Mutating an antibody Fv against a phage gp6-like head-tail connector protein

The antibody covered one face of a helix in the phage gp6-like head-tail connector protein, together with the loop that follows it. This surface mixes exposed glutamates and lysines with leucine and valine side chains. All structures and outcomes below were computed, so each change in binding is a prediction and none was measured.

Target sequence: MELNSLKKYLRIDHDLDDNLLLMLQEVAEKFILSSIEVKKTSDERFDYAVTLLVSSWYENRVATTTQALQEIPFGVTALIHQLRGLEHGSNTNE

Starting antibody: VH: EVQLVESGGGLVQPGGSLRLSCAASGFTFSNDYIHWVRQAPGKGLEWVAKILFSTGLKYYADSVKGRFTISADTSKNTAYLQMNSLRAEDTAVYYCSRTEFGAYSNGFQYWGQGTLVTVSS VL: DIQMTQSPSSLSASVGDRVTITCRASQDISGFLAWYQQKPGKAPKLLIYSYDDLQSGVPSRFSGSRSGTDFTLTISSLQPEDFATYYCQQDFNPPLWTFGQGTKVEIK

A model of the two together, with the target as the first chain:
Amino acid sequence: MELNSLKKYLRIDHDLDDNLLLMLQEVAEKFILSSIEVKKTSDERFDYAVTLLVSSWYENRVATTTQALQEIPFGVTALIHQLRGLEHGSNTNE
Amino acid sequence: EVQLVESGGGLVQPGGSLRLSCAASGFTFSNDYIHWVRQAPGKGLEWVAKILFSTGLKYYADSVKGRFTISADTSKNTAYLQMNSLRAEDTAVYYCSRTEFGAYSNGFQYWGQGTLVTVSS
Amino acid sequence: DIQMTQSPSSLSASVGDRVTITCRASQDISGFLAWYQQKPGKAPKLLIYSYDDLQSGVPSRFSGSRSGTDFTLTISSLQPEDFATYYCQQDFNPPLWTFGQGTKVEIK
């Protein structure tokens, strides 16, 4: 995922936080891959999950300096579940 | 084809300074990290520092933080390690290596030949 | 800090032997582990990345596996050119402890 795409999603029009965003992106990518328990995924929901997670951490960093960057937004949890089902085979309700 | 060549090693007294270079060829920089990894005589590998060429994002091992500075000149395809306040424990062969940015990097695929730094009183 | 602990520190084996080297991470690193071979006087050479993906040009006698935080490098039939020191390395939480201490493989 490109930095400029992430900045567009976050509505950031400056370069002051570029290195922070890149750091958060790498951490988020590794976290999502670890959580879905795969080495790689080609599914487009991966980039979206990474974007949501980085967005949450970036905004929470501004809102409070004492909170851990470990909180997982509800939308990210749902995407992790979908990606796990895709990569490992899901239990179908049908 | 990626090639990496280290230079600038030598003998220096404790407290001295030395600047290492890692010249790269065979690629156009994009989302690339250049790393420094060192190996003390008879010892294992120790990661030292890395820089993302596109933005200057830098990371340092705790053992060198505050004493070493990594930098890059993308126009010369070269990374640098400025080593200040050198100590005997900094004696090592210093290697440079390259990885891609992101979670899909394939480890340290490219290594230079290394350059020896000896810190001795 | 993530510590990578290799065992054994050294071993001796005969040509044709099956050799296994283990590497344990002090915490979960997912599959972000690589194996390197280093011969005396040479730079390290990447053998395996992502714990079990074989680097291009590496002989198929080399393989990797994972069980939780325990990682194994296997040489299925040791050759004379496999005399070397082997290192594991993690890149899950940079820039912390990234290499194991090494395992020296000597040919008997």

Residues are numbered sequentially along each chain, not by an antibody numbering scheme. At the start, heavy-chain CDR-H2 lay over target Asn19 and Leu22, and heavy-chain Tyr33 hydrogen-bonded to target Glu26. CDR-H3 ran along the helix to target Glu29 and Leu33 and reached the loop at Lys40 and Thr41. The light chain met target Lys30 and Ser34, and its CDR-L2 surrounded target Lys39. Each mutant was made from, and compared with, the best design up to that point, called the baseline.

Heavy-chain Phe101Tyr with light-chain Asp91Tyr was predicted to bind more tightly than the starting antibody. In CDR-H3, the tyrosine kept the phenylalanine's packing against target Leu22 and Glu26 and added hydrogen bonding to the helix backbone there. In CDR-L3, position 91 bonded to target Lys30 through its main chain both before and after. The extra polar contact on an already well-placed ring is a plausible source of the gain, although the light-chain mutation may have contributed. This mutant became the baseline.

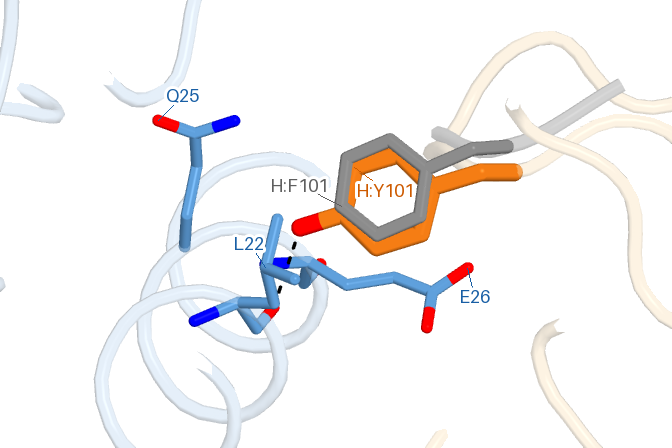
Heavy-chain Phe101Tyr beside target Leu22, Gln25 and Glu26, with the old side chain gray, the new one orange and target residues blue, as in all the close-ups. In every panel, a dashed line is a polar contact in that particular model; some don't hold up in repeat predictions, and the text doesn't count them.

For light-chain Phe32Tyr/Asp53Leu, predicted binding was weaker. The CDR-L1 ring still rested on target Lys30, but in CDR-L2 a salt bridge to target Lys39 gave way to simple packing. Leucine can touch a lysine's hydrocarbon stem but cannot balance its charge, which may account for the loss. Contacts also shifted elsewhere: some formed, while heavy-chain Thr55 lost a hydrogen bond to target Asn19. Neither mutation was kept.

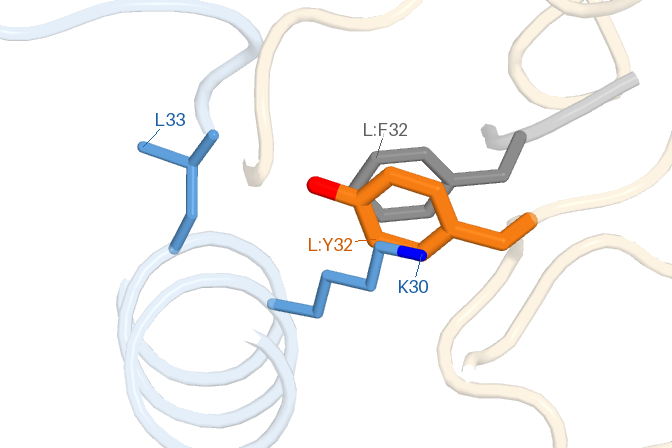
Light-chain Phe32Tyr with target Lys30 and Leu33.

Heavy-chain Leu52Phe/Tyr104Thr was predicted to destabilize the complex greatly. Tyr104, in CDR-H3, had lain against target Leu33 and Lys40 and hydrogen-bonded to the backbone of Thr41. The much shorter threonine held no lasting contact, and heavy-chain Gly102 lost its backbone bond to target Glu26. In CDR-H2, Phe52 packed on target Leu22, which the leucine had only grazed, but this apparently could not make up for losing the ring that spanned helix and loop. The baseline stayed.

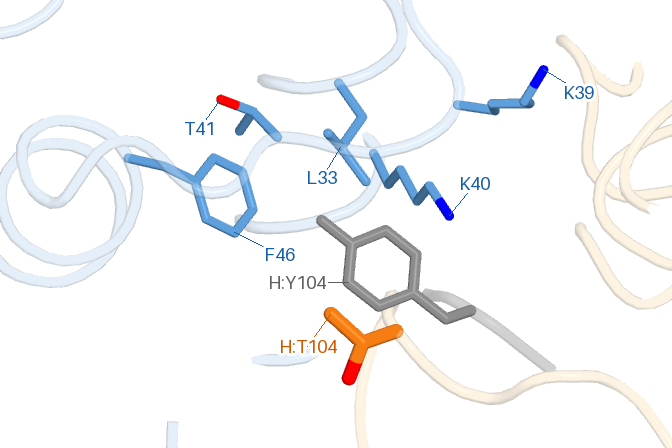
Heavy-chain Tyr104Thr with target Leu33, Lys39, Lys40, Thr41 and Phe46.

Pairing heavy-chain Ala103Ser with light-chain Asn93Ser made predicted binding much weaker. Ser103 kept the alanine's backbone bond to target Glu29 and its packing on Glu29 and Lys30, and even added a hydrogen bond to Glu29. However, Ser93 in CDR-L3 gave up the asparagine's packing on target Val27 and Lys30. Both neighbours of position 103 also suffered, with Gly102 losing its bond to target Glu26 and Tyr104 leaving target Leu33. The new hydrogen bond may have come at the cost of the whole loop's fit. The pair was discarded.

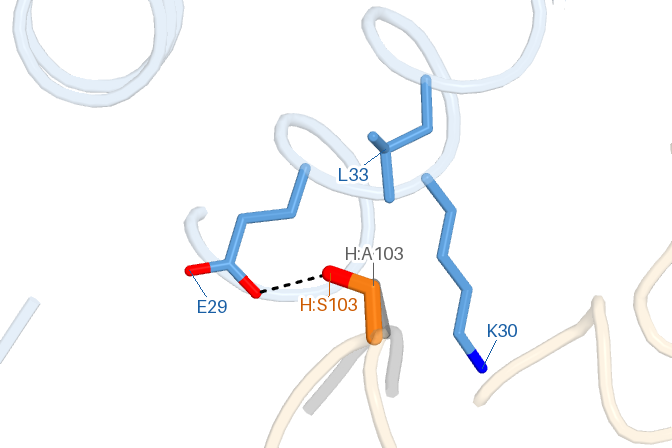
Heavy-chain Ala103Ser with target Glu29, Lys30 and Leu33.

In CDR-H2, heavy-chain Thr55Val/Leu57Phe was predicted to bind more weakly. Thr55 had hydrogen-bonded to target Asn19 through both its side chain and its backbone. Valine, similar in shape but lacking the hydroxyl, only packed against Asn19 and Leu22. Phe57 kept the leucine's contact with Asn19 and also reached target Met23. Extra nonpolar contact seemed a poor exchange for hydrogen bonds to an exposed amide, and the baseline was retained.

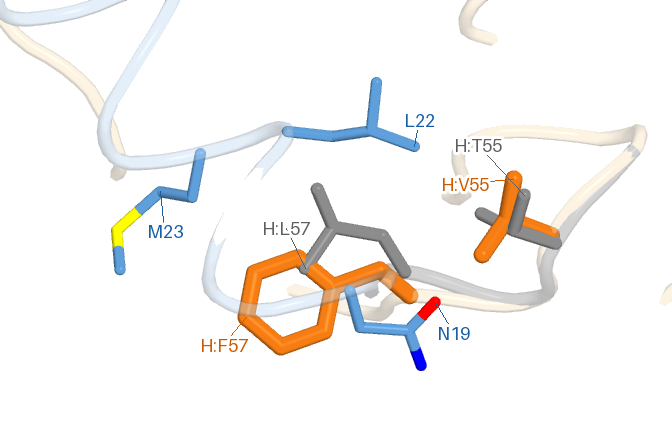
Heavy-chain Thr55Val/Leu57Phe with target Asn19, Leu22 and Met23.

With heavy-chain Tyr33Asn/Thr55Gln, predicted binding fell sharply. The complex could not be modelled with confidence, so the new contacts are unknown. In the baseline, Tyr33 of CDR-H1 had both packed on and hydrogen-bonded to target Glu26, while Thr55 held target Asn19. Both replacements can form hydrogen bonds, but asparagine may be too short and glutamine too long to make the same ones. They were not carried forward.

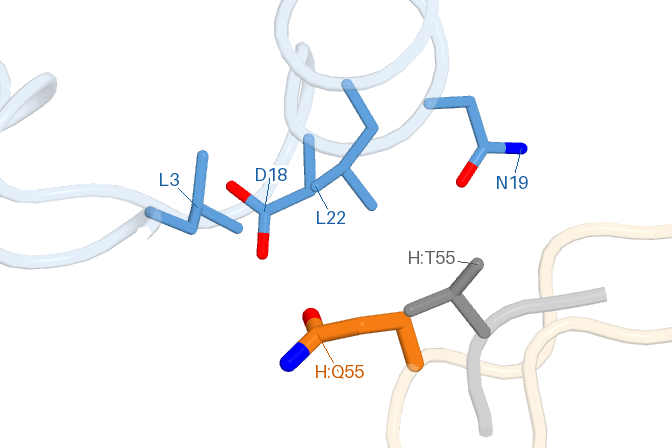
Heavy-chain Thr55Gln with target Leu3, Asp18, Asn19 and Leu22.

Heavy-chain Tyr104Gly combined with light-chain Tyr51Arg/Asp53Lys/Asn93Ile was predicted to bind far more weakly, and its placement on the target was uncertain. Glycine removed the ring that had met target Leu33 and Lys40. Two positive side chains replaced a tyrosine that packed on target Lys39 and an aspartate that paired with it, which would be expected to repel the lysine. The asparagine against target Val27 and Lys30 was changed too, so no single cause could be assigned. The baseline stood.

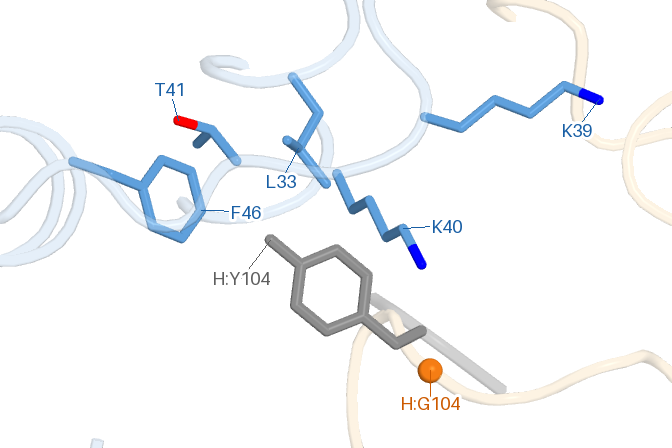
Heavy-chain Tyr104Gly, with the mutant laid onto the baseline's pose, near target Leu33, Lys39, Lys40, Thr41 and Phe46.

Heavy-chain Tyr101Leu with light-chain Tyr51Ala gave much weaker predicted binding and no reliable model of the complex. The two tyrosines had covered separate parts of the target, one at Leu22 and Glu26 and the other at Lys39. Smaller aliphatic side chains probably left both patches less well covered, and leucine has no hydroxyl to offer the helix backbone. Both tyrosines stayed in the baseline.

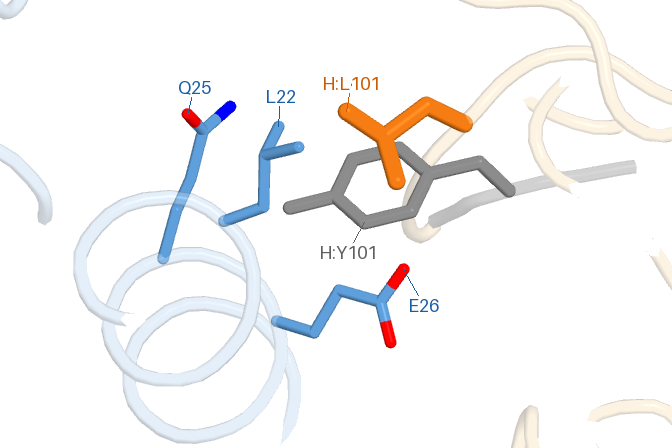
Heavy-chain Tyr101Leu with target Leu22, Gln25 and Glu26.

Heavy-chain Leu52Phe/Tyr59Leu plus light-chain Asp28Lys/Tyr91Gly was predicted to destabilize the complex strongly. Phe52 again packed on target Leu22, and heavy-chain Leu57 joined it as Thr55 lost that contact. Positions 59 and 28 lost only faint touches with target Met23 and Ser34, respectively, and Gly91 preserved the backbone bond to target Lys30. These small changes do not explain so large a drop, though removing two tyrosines might have loosened the antibody's own loops. The mutant was dropped.

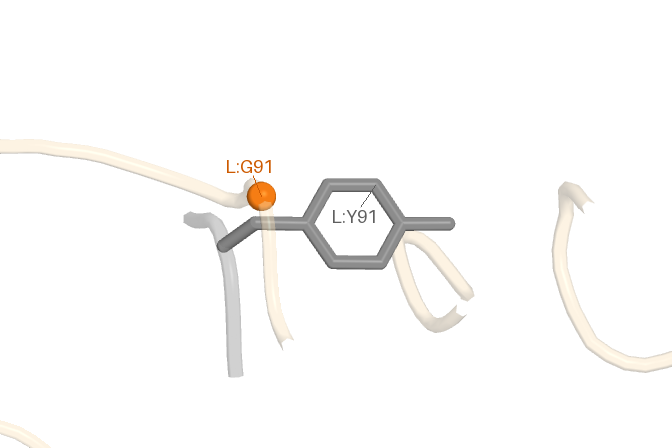
Light-chain Tyr91Gly, with no target residue near enough to be drawn.

For heavy-chain Tyr104Glu with light-chain Ser50Tyr, predicted binding was far weaker, with no dependable binding mode. Glutamate might seem a match for target Lys40, but the tyrosine had packed against that residue and Leu33, and a carboxylate is a poor substitute for a flat ring. Ser50 in CDR-L2 had sat close enough to target Lys39 to form a backbone hydrogen bond, so a bulky replacement may have been hard to fit. The baseline was unchanged.

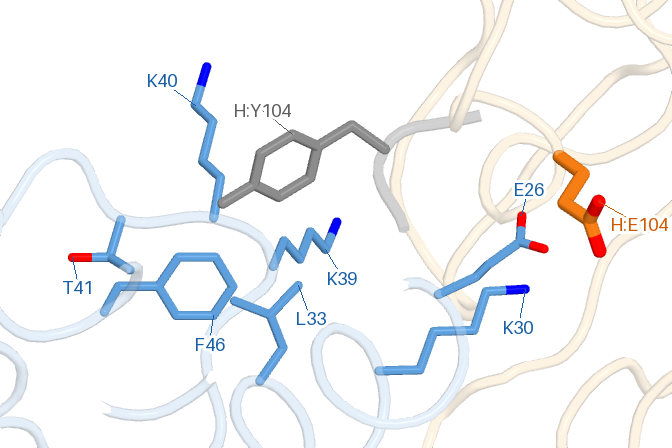
Heavy-chain Tyr104Glu, with the mutant placed on the baseline's pose, among target Glu26, Lys30, Leu33, Lys39, Lys40, Thr41 and Phe46.

Heavy-chain Leu57His/Tyr101Asn/Gly102Phe together with light-chain Asp53Leu was predicted to bind much more weakly, and the model was too uncertain to read contacts from. The mutations replaced the leucine against target Asn19, the ring over target Leu22 and Glu26, and an aspartate paired with target Lys39. They also put a large side chain on Gly102, whose backbone had bonded to target Glu26 and which may have had little room to spare. Any of these could have contributed, and none was adopted.

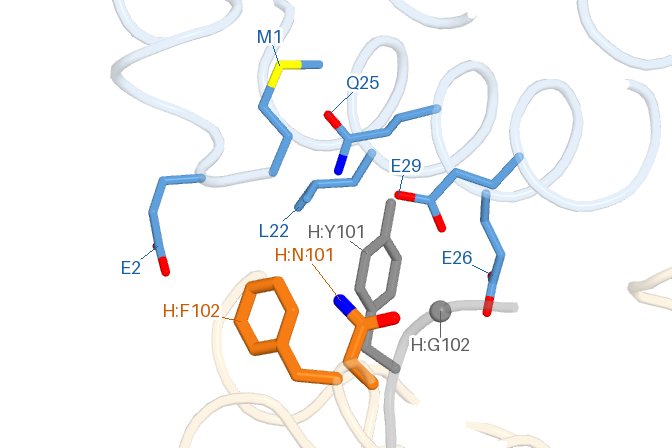
Heavy-chain Tyr101Asn/Gly102Phe, with the mutant laid onto the baseline's pose, near target Met1, Glu2, Leu22, Gln25, Glu26 and Glu29.

Heavy-chain Leu57Ile/Tyr104Trp weakened predicted binding greatly, leaving the antibody's position in doubt. Both changes were chemically conservative. Still, isoleucine branches closer to the backbone than the leucine that had touched target Asn19, and tryptophan is wider than tyrosine and lacks its hydroxyl. Read alongside the threonine, glycine and glutamate mutants, this suggested that the site by target Leu33 and Lys40 suits tyrosine in particular, although position 104 was never changed alone. The baseline held.

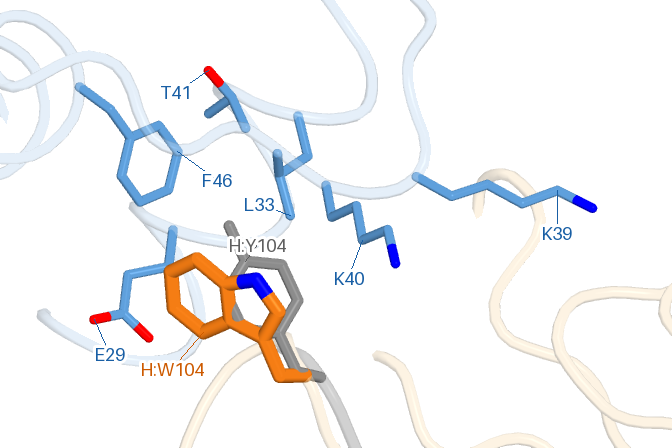
Heavy-chain Tyr104Trp with target Glu29, Leu33, Lys39, Lys40, Thr41 and Phe46.

In CDR-L1, light-chain Asp28Ile/Ser30Arg was predicted to destabilize the complex severely, and no trustworthy arrangement emerged. Asp28 had only brushed target Ser34, whereas Ser30 had packed against it. A long, charged arginine may not fit where a serine approached the helix so closely. The pair also made the loop more positive near a lysine-bearing part of the target. It was set aside.

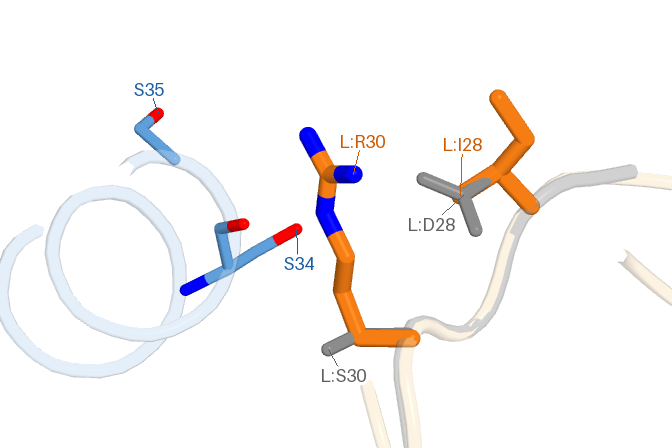
Light-chain Asp28Ile/Ser30Arg, with the mutant laid onto the baseline's pose, beside target Ser34 and Ser35.

With heavy-chain Thr99Ser and light-chain Pro94Val, predicted binding was stronger. Position 99, at the base of CDR-H3, had no persistent target contact in either form. In CDR-L3, the proline had barely reached target Val27 and Leu69, while valine packed against Glu26 and Val27. A small branched hydrocarbon suits this patch, and releasing the proline's backbone constraint may have let the loop settle onto it, although an indirect effect of Ser99 could not be excluded. Both mutations entered the baseline.

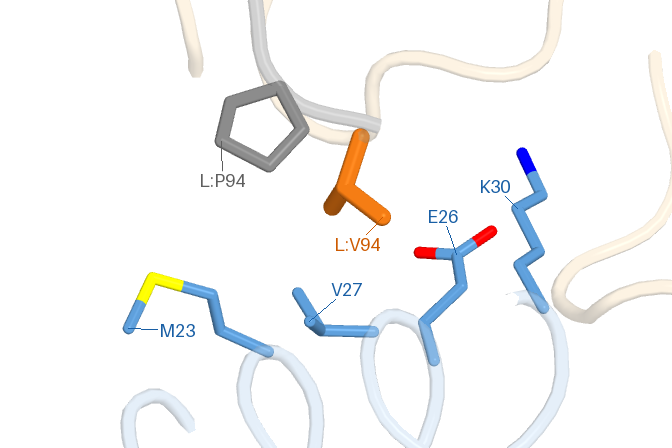
Light-chain Pro94Val, with the earlier antibody laid onto the mutant's pose, near target Met23, Glu26, Val27 and Lys30.

Heavy-chain Tyr101Trp/Gln109Glu with light-chain Phe32Trp/Leu96Thr was predicted to stabilize the complex. Trp101 gave up the tyrosine's hydrogen bonding but spread across target Leu22, Gln25 and Glu26, suggesting that aromatic coverage here matters more than the hydroxyl. Trp32 extended its position's contact from target Lys30 alone to Leu33 and Ser34 as well. Positions 109 and 96 stayed out of steady contact, while light-chain Val94 and Pro95 newly packed on target Thr65. The broader rings offer the simplest explanation, but the four mutations were not separated. All were carried into the new baseline.

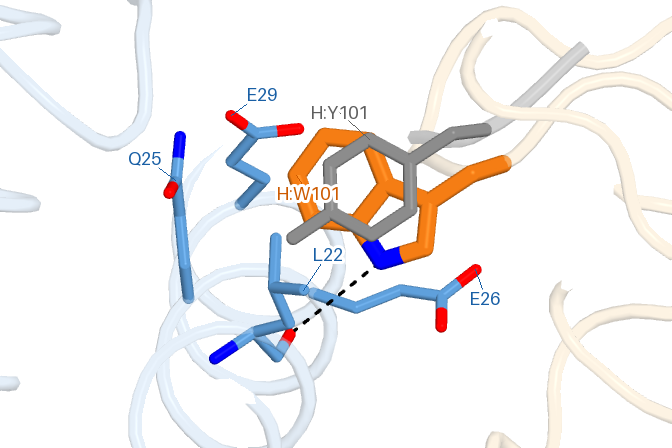
Heavy-chain Tyr101Trp with target Leu22, Gln25, Glu26 and Glu29.

Light-chain Ser50Thr/Val94Arg was predicted to bind far more weakly. Thr50 preserved the serine's backbone bond and packing with target Lys39. Arg94, in contrast, kept none of the valine's contacts with target Glu26, Val27 and Thr65, and light-chain Pro95 also came away from Thr65. The damage therefore appeared to centre on position 94, where arginine found no stable partner despite the nearby glutamate. The baseline remained.

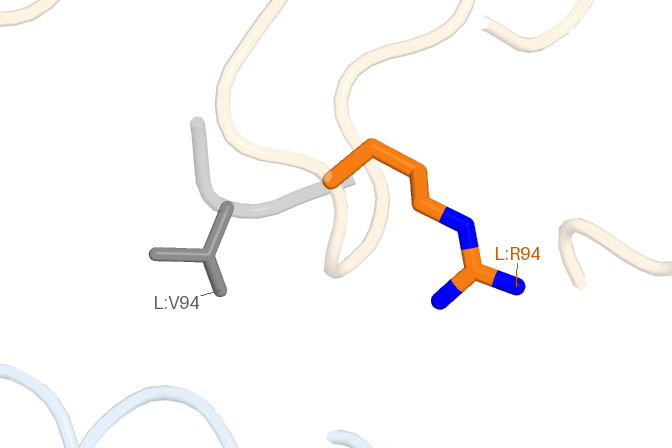
Light-chain Val94Arg, with the baseline laid onto the mutant's pose and no target residue close enough to be drawn.

For heavy-chain Trp101Leu with light-chain Ser50Tyr/Val94Glu/Pro95Lys, predicted binding dropped steeply. Leu101 touched only target Glu26, giving up Leu22 and Gln25. Glu94 retained only target Val27, and Lys95 left target Thr65 and merely skimmed Met23. Tyr50 still packed on target Lys39 but exchanged its backbone bond there for a hydrogen bond to the backbone of target Val38. Further losses followed at heavy-chain Thr55 and light-chain Trp32 and Tyr51, consistent with a poorer fit across the interface. The mutations were not kept.

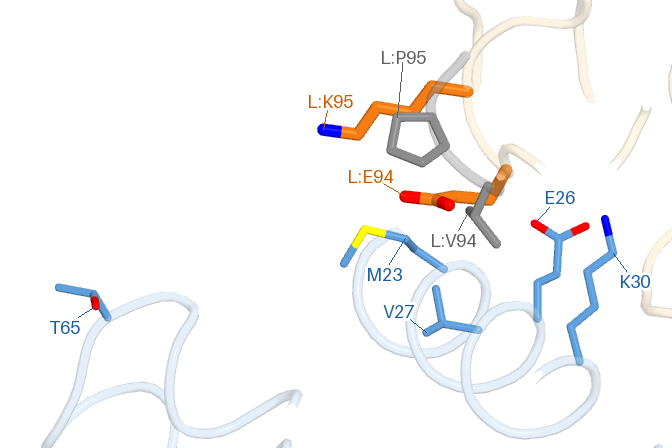
Light-chain Val94Glu/Pro95Lys with target Met23, Glu26, Val27, Lys30 and Thr65.

The best design overall carried heavy-chain Thr99Ser/Phe101Trp/Gln109Glu and light-chain Phe32Trp/Asp91Tyr/Pro94Val/Leu96Thr. Its interface was modelled confidently, and it was predicted to bind far more tightly than the starting antibody.

Final antibody: VH: EVQLVESGGGLVQPGGSLRLSCAASGFTFSNDYIHWVRQAPGKGLEWVAKILFSTGLKYYADSVKGRFTISADTSKNTAYLQMNSLRAEDTAVYYCSRSEWGAYSNGFEYWGQGTLVTVSS VL: DIQMTQSPSSLSASVGDRVTITCRASQDISGWLAWYQQKPGKAPKLLIYSYDDLQSGVPSRFSGSRSGTDFTLTISSLQPEDFATYYCQQYFNVPTWTFGQGTKVEIK

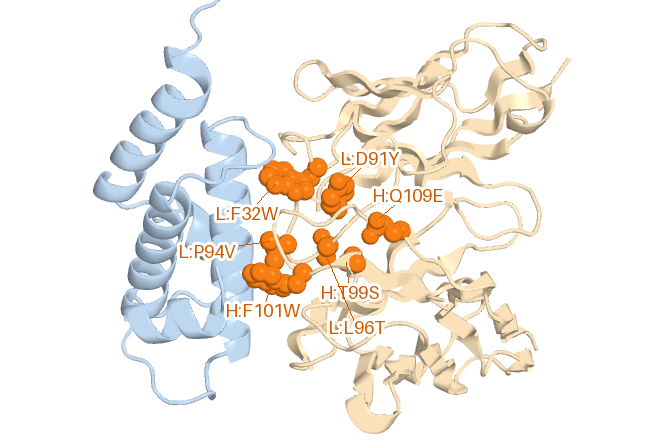
The whole final complex, with the target pale blue, the antibody pale orange and side chains that differ from the start as orange spheres.

Because mutations always came in groups, the lessons for individual positions are inferences. The predictions favored broad aromatic side chains along the target helix, with tryptophan at heavy-chain 101 over Leu22, Gln25 and Glu26, and at light-chain 32 over Lys30, Leu33 and Ser34. They favored keeping heavy-chain Tyr104 against target Leu33 and Lys40, and placing compact nonpolar residues, light-chain Val94 and Pro95, toward target Val27 and Thr65. The preferred polar contacts were heavy-chain Thr55 to target Asn19, heavy-chain Tyr33 to target Glu26, the backbones of heavy-chain Gly102 and Ala103 to target Glu26 and Glu29, and light-chain Asp52 and Asp53 to target Lys39, with light-chain Tyr51 packed alongside. The predictions argued against shrinking the contacting rings, removing negative charge near target Lys39, putting charge at light-chain 94, or adding bulk at heavy-chain 102 and light-chain 30 and 50, where small residues already lay close to the target.